Student: The target's only phenylalanine sits in a helix near its C-terminus, among leucines and lysines. The protein is a DUF2007 domain-containing protein from Bacillales, and the binder is a nanobody.

Target: MGCRCMWIKWVTIHESYGLPRIAQECRRYLEMKGIRVRLLSKQTKKAGHVYTLQVPLAQQEQAKVLLRDFKNTLK

Starting nanobody: QVQLQESGGGLVQAGGSLRLSCAASGTIDDIVYEGWYRQAPGKERELVAGIISGGSTDYADSVKSRFTISRDNAKNTVYLQMNSLKPEDTAVYYCAALVFIDIFRDYWGQGTQVTVSS

A model of the two together, with the target as the first chain:
């Protein structure tokens, strides 16, 4: 068995068209709380970009709890 | 399932004003953010103004003091008041809503054209 730490499964926690300010603040919030976050961009047929924030599967449940905390800071 | 419908676009002379409307329907209770974005031909879509569910607003530097975002909760409608319009404001304007259930997800309207002539 090789090194399993090299094969992180990433799951999406946020998708946006463009580069929304809230998505950037969400990334910062999660990173400050110890969540590994990956930002991806992909061009769409609308001639713009979709930006996705991804976290490791192992942290998905922790990230979901933190996302609810983050949502409440916006109220 | 959120649907957004923009209205209020059109042709206006430089220095003029327009008010855009974005009516939201569907499962709107989970909206945490609504915003206006614009895309000029050959350019990337950019944030113009946004309002969070708690009422705080933010603006692109290029539109500060000229544009005002507001919300009418009774109508589930977000407005963009655009004053002192310039030819550089010419674009398709899109309404967007950020929703949180299990993950954050954006919903978008089809867009409304704003054309500012000199």
């Amino acid at each position: 068995m090789g090194c399993r730490c090299m094969w992180i499964k990433w799951v999406t926690i946020h998708e946006s068209y463009g580069l929304p300010r809230i998505a950037q603040e969400c990334r910062r919030y999660l990173e400050m709380k110890g969540i590994r976050v990956r930002l991806l961009s992909k061009q769409t047929k609308k001639a713009g970009h979709v930006y996705t924030l991804q976290v490791p599967l192992a942290q998905q449940e922790q990230a979901k709890v933190l996302l609810r905390d983050f949502k409440n800071t916006l109220k | 399932q959120v649907q957004l419908q923009e209205s209020g676009g059109g042709l206006v002379q430089a220095g003029g004003s327009l008010r855009l409307s974005c009516a939201a329907s569907g499962t709107i209770d989970d909206i945490v953010y609504e915003g206006w974005y614009r895309q000029a031909p050959g350019k990337e879509r950019e944030l113009v103004a946004g309002i969070i569910s708690g009422g705080s607003t933010d603006y692109a530097d290029s539109v500060k003091s000229r544009f005002t975002i507001s919300r009418d909760n009774a109508k589930n409608t977000v407005y963009l008041q655009m004053n002192s319009l310039k030819p550089e404001d010419t674009a398709v304007y899109y309404c967007a809503a950020l929703v949180f259930i299990d993950i954050f997800r954006d919903y978008w309207g089809q867009g409304t054209q704003v054309t500012v002539s000199s």

How do we judge substitutions in the nanobody?

Tutor: Each variant is compared with the baseline, the best design so far. Structures and binding outcomes alike are predictions from a modeled interface, not measurements. Numbering is sequential along each chain, without an antibody scheme. The starting nanobody has no reliable pose.

Student: What happens with I52Y in CDR2, plus D102E and F104Y in CDR3?

Tutor: That variant ranks higher and becomes the baseline. Y104 pairs its backbone with target strand residues I13 and E15, rests against H14, L67 and that phenylalanine, F70, and hydrogen-bonds to the backbone of L67 and K71. Its hydroxyl plausibly helps it bridge strand and helix. E102 forms a salt bridge with target K64, while Y52 hydrogen-bonds to target R21 and touches I22, L74 and K75. The three share the credit.

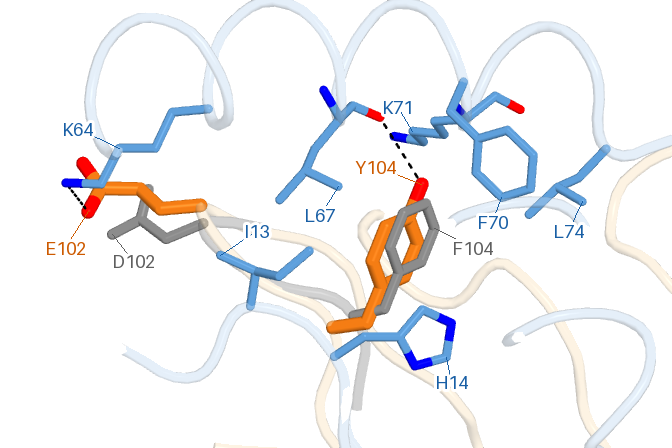
F104Y and D102E near target H14, K64, L67 and F70, with old side chains gray, new ones orange and target residues blue. The close-ups each come from a single predicted structure, whose polar contacts are dashed; the discussion ignores those that don't recur across predictions.

Student: And Y52D with G54R, both in CDR2?

Tutor: The pair comes out ahead in the prediction and is carried forward. D52 gives up target L74 and K75 but forms a salt bridge with R21. Where glycine only grazed target K75, R54 pairs with E25 and lies against L74, though near the like-charged R21. The new charge pairs may outweigh the loss of E102's salt bridge in this model.

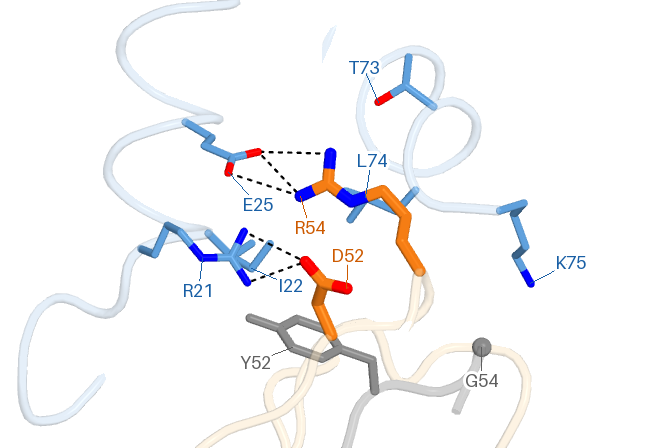
Y52D and G54R near target R21, I22, E25 and L74.

Student: How about R54S, Y104L and R105H?

Tutor: They rank far lower. S54 loses arginine's contacts, and H105 lacks even the faint touch R105 had with target E15. L104 keeps its backbone pairing with target I13 but loses E15, L67 and F70, suggesting that leucine cannot span strand and helix.

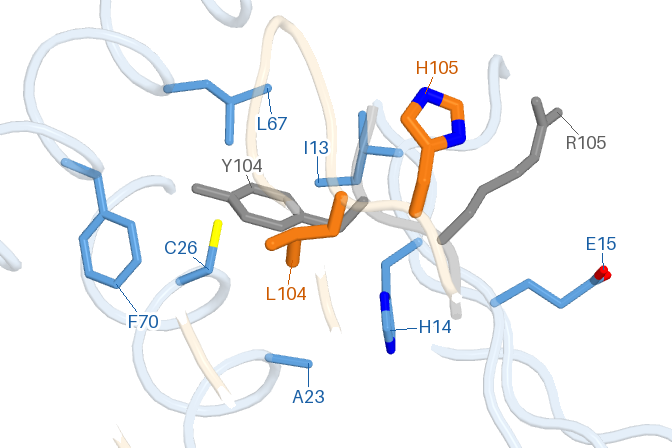
Y104L and R105H near target I13, H14, E15, L67 and F70.

Student: What do I101N, I103V and D106F do in CDR3?

Tutor: Together they outperform the baseline in silico and replace it. F106 trades aspartate's hydrogen bond to the target Y17 backbone for packing against S16, Y17 and L19, and the nanobody's framework Y37 now bonds to that backbone. V103 retains target I13 but loses T12, and position 101 goes from marginal contact to none that lasts. The added nonpolar contact is a plausible cause, though it is not isolated.

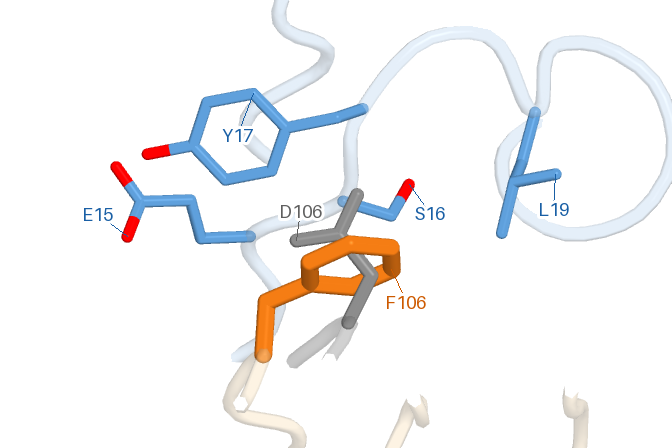
D106F beside target S16, Y17 and L19.

Student: What about V32I and Y33F in CDR1, with S53P in CDR2?

Tutor: This set comes out far behind in the prediction. I32 adds target I22 to valine's K71 and L74, F33 exchanges target L19 for P20, and P53 still touches target L74. These small shifts hardly explain the drop, but Y104 also loses its bonds to target E15 and K71, so the disturbance may spread to CDR3.

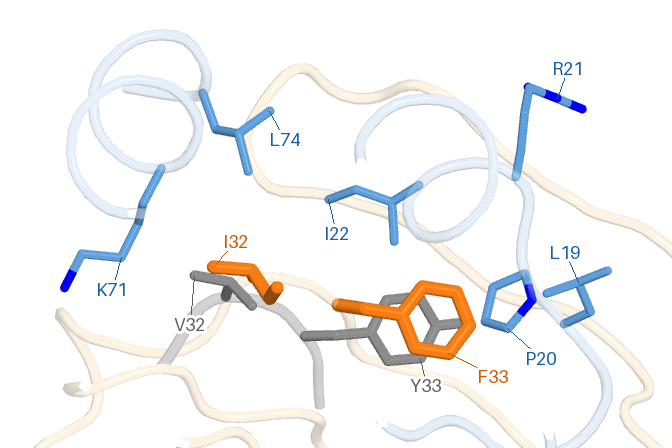
V32I and Y33F near target L19, P20, I22, K71 and L74.

Student: Suppose we take S56W, V103W and F106L?

Tutor: They are computed to be strongly unfavorable, leaving no reliable pose. In the baseline, S56 just brushes target R21, V103 sits against I13, and F106 covers S16, Y17 and L19. Tryptophan might crowd the strand, or leucine might cover too little.

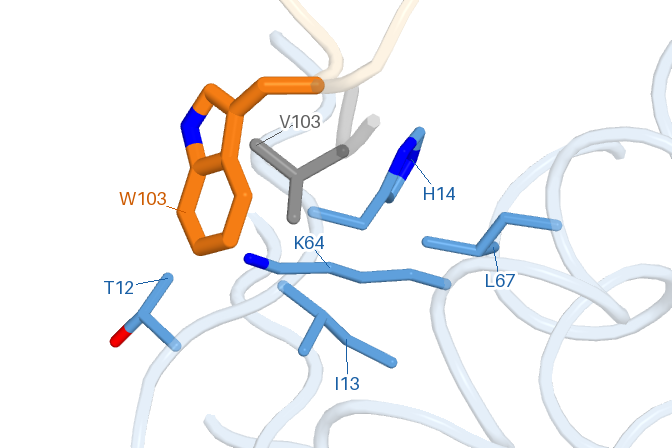
V103W near target T12, I13, H14, K64 and L67.

Student: How do Y33M, R54V and Y104N fare?

Tutor: They underperform badly in silico, and the model cannot place the nanobody with confidence. The variant removes Y33's ring from target L19 and I22, R54's charge from beside E25, and Y104's ring from H14, L67 and F70. Any of these could matter.

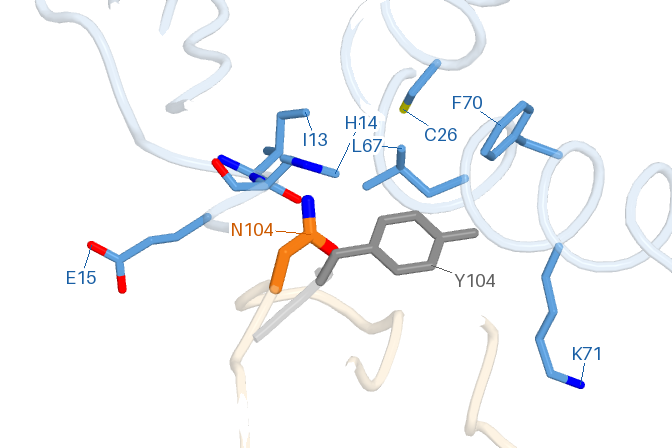
Y104N laid onto the earlier design's pose, near target H14, L67 and F70.

Student: And Y33F, R54Y and E102T?

Tutor: Those rank much lower, with no dependable pose. Tyrosine cannot reproduce R54's salt bridge to target E25, nor threonine the one E102 makes with target K64 in the current baseline. Y33F also drops a hydroxyl, but its share is unclear.

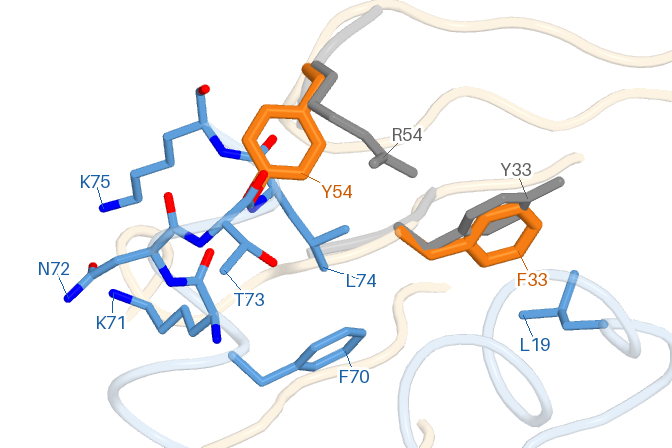
R54Y and Y33F laid onto the earlier design's pose, near target L19, K71, L74 and K75.

Student: What comes of L98V and V103K in CDR3?

Tutor: The prediction puts them far behind, without a settled pose. L98 touches target S16 in the baseline, and valine may fall short. Lysine replaces a nonpolar contact on target I13 with a charge, possibly unwelcome near the target's K64.

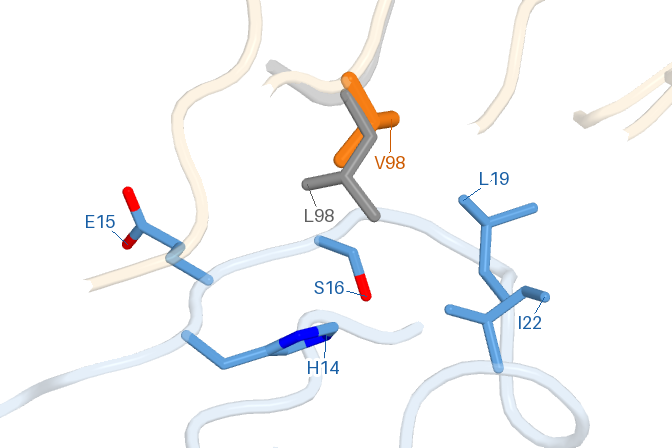
L98V laid onto the earlier design's pose, near target S16, L19 and I22.

Student: What if CDR3 takes F100L and F106L?

Tutor: The variant ranks far lower, and the pose moves. F100 lay along target L67, R68 and K71, and F106 against S16, Y17 and L19. Neither leucine holds a lasting contact. Being hydrophobic seems insufficient, and at least one position probably needs the broad ring.

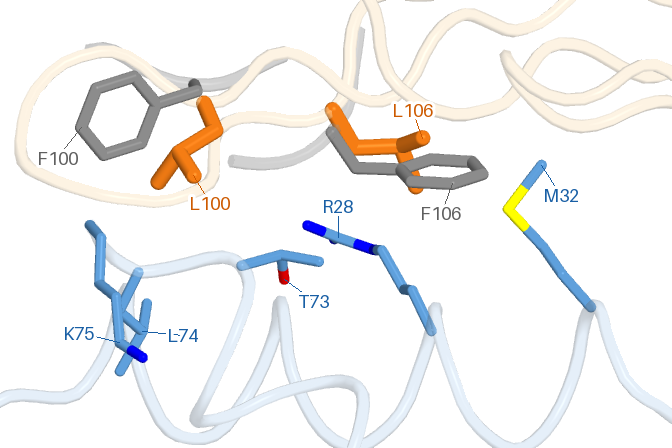
F100L and F106L, with the old binder laid onto the new pose, near target R28, M32, L74 and K75.

Student: Where do V32S, Y33W and Y104T land?

Tutor: Far behind in the prediction, with no trustworthy pose. Serine offers less nonpolar surface than V32 does to target K71 and L74, tryptophan adds bulk where Y33 meets L19 and I22, and threonine probably cannot reach the helix as Y104 does.

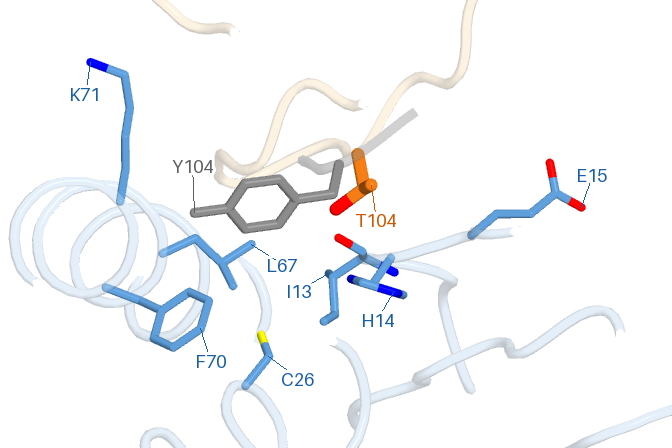
Y104T laid onto the earlier design's pose, near target H14, L67, F70 and K71.

Student: What of S53D, L98D and E102D?

Tutor: These are computed to be very unfavorable, and no clear pose emerges. Acids replace neutral residues that touched target L74 and S16, and burying a carboxylate is costly. D102 keeps glutamate's charge but may be too short for target K64.

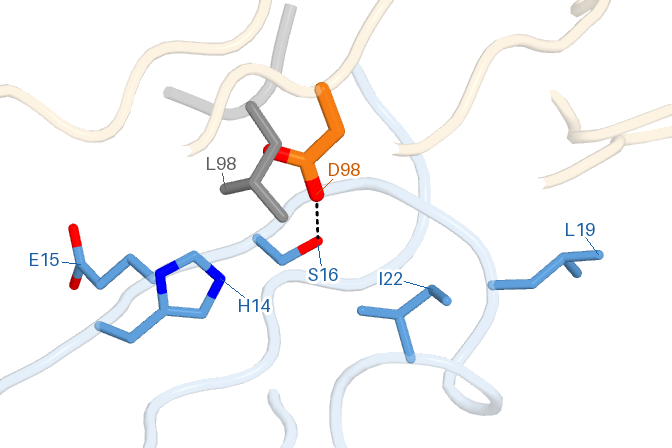
L98D near target H14, E15, S16, L19 and I22.

Student: How does D30N in CDR1 do with E102Q?

Tutor: The pair underperforms in silico. Position 30 only skims target K71 either way. Q102 still contacts target K64, but a hydrogen bond replaces the salt bridge, and the nanobody's D29 loses a backbone bond to target K71. Removing negative charge beside these lysines is the likely cost.

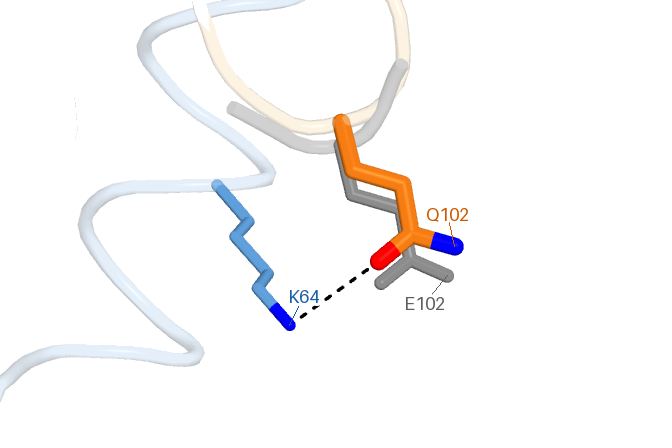
E102Q beside target K64.

Student: And L98D with R105K?

Tutor: That ranks far lower, with the pose undetermined. R105 scarcely meets target E15, and lysine keeps its charge, so suspicion falls on the acid replacing L98 beside target S16. It remains an inference, since both change together.

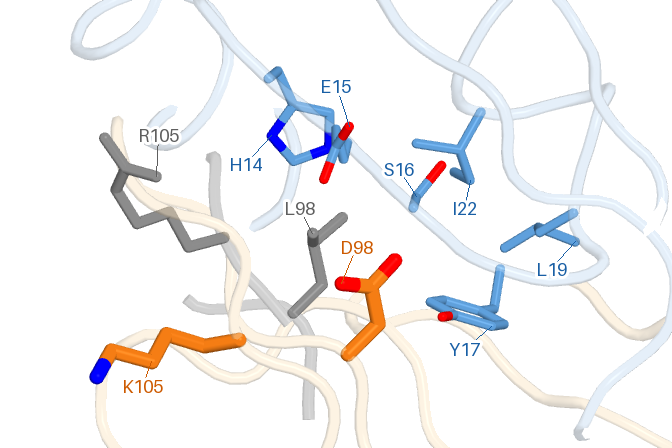
L98D and R105K near target E15, S16, Y17 and L19.

Student: What about D52Y and S53L in CDR2?

Tutor: They come out far ahead in the prediction and become the baseline. Y52 gives up the salt bridge with target R21 to lie against I22 and K75. L53 only grazes target K71 and K75, whereas serine touched L74. R54 leaves target E25 and the repulsive R21, and hydrogen-bonds to the backbone of L74 and K75, while the nanobody's S56 also reaches K75. The loop seems to fit the helix end better. Tyrosine was replaced at 52 in an earlier gain, so its value may depend on its neighbors.

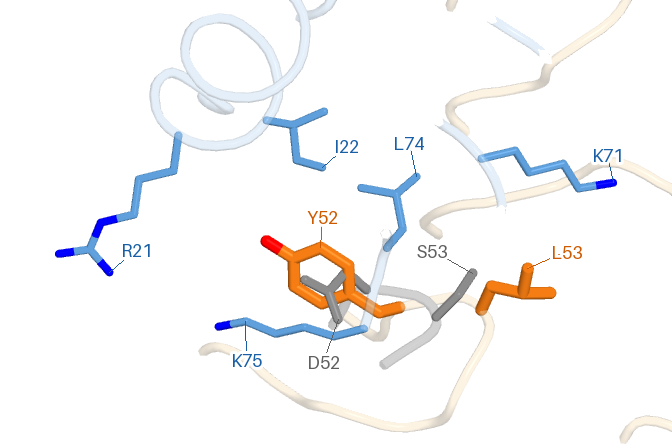
D52Y and S53L near target R21, I22, K71, L74 and K75.

Student: What happens with Y52E, E102F and Y104S?

Tutor: They underperform heavily in silico. E52 forms a salt bridge with target R21 but loses I22 and K75. F102 forfeits the charge pair with target K64. S104 keeps the strand pairing and hydrogen-bonds to target H14, yet loses L67, F70 and K71. Strand pairing alone appears insufficient.

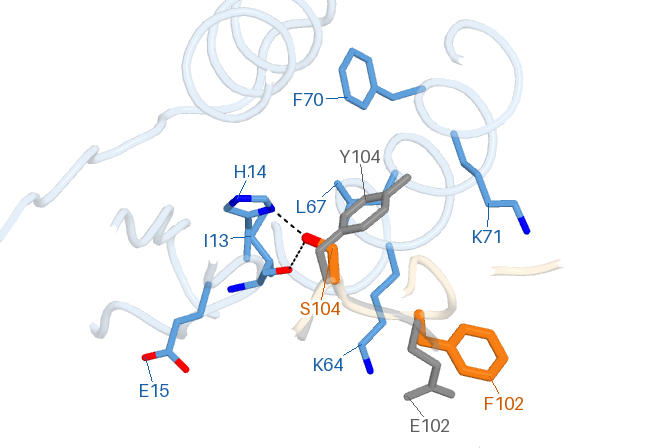
Y104S and E102F near target I13, H14, E15, K64, L67 and F70.

Student: Which design is best overall?

Tutor: The baseline carrying I52Y, S53L, G54R, I101N, D102E, I103V, F104Y and D106F. It ranks far higher than the start and has a confident predicted interface.

Final nanobody: QVQLQESGGGLVQAGGSLRLSCAASGTIDDIVYEGWYRQAPGKERELVAGIYLRGSTDYADSVKSRFTISRDNAKNTVYLQMNSLKPEDTAVYYCAALVFNEVYRFYWGQGTQVTVSS

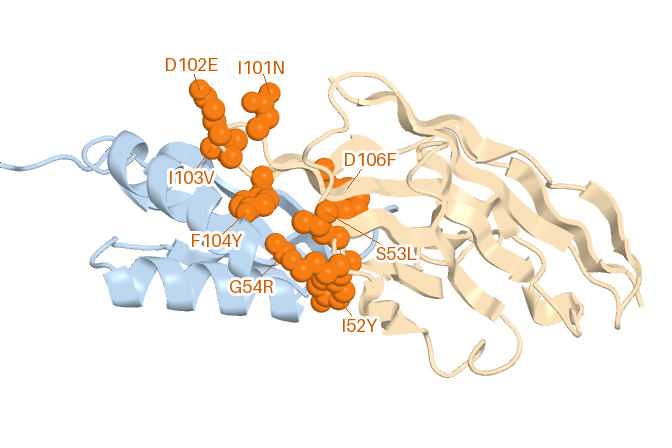
The whole final complex, with the target pale blue, the binder pale orange and side chains that differ from the start as orange spheres.

Student: So what does this target want from a binder?

Tutor: The predictions favor a CDR3 that bridges strand and helix. Y104 is central, pairing with target I13 and E15 while reaching L67 and F70. Around it they favor aromatic F100 along target L67, R68 and K71, aromatic F106 over S16 and Y17, and glutamate at 102 for K64. Nonpolar L98 and V103 suit target I22 and I13.

In the other loops, they favor acidic D30 by target K71, V32 against K71 and L74, Y33 against L19 and I22, and Y52 with L53 and R54 around the helix end at K75. Framework Y37 and W108 add contact with target Y17.

They disfavor variants that shrink the rings at 100, 104 or 106, put an acid at 98, add bulk or charge at 103, or neutralize 102. Since those substitutions all come in combinations, each individual preference is an inference.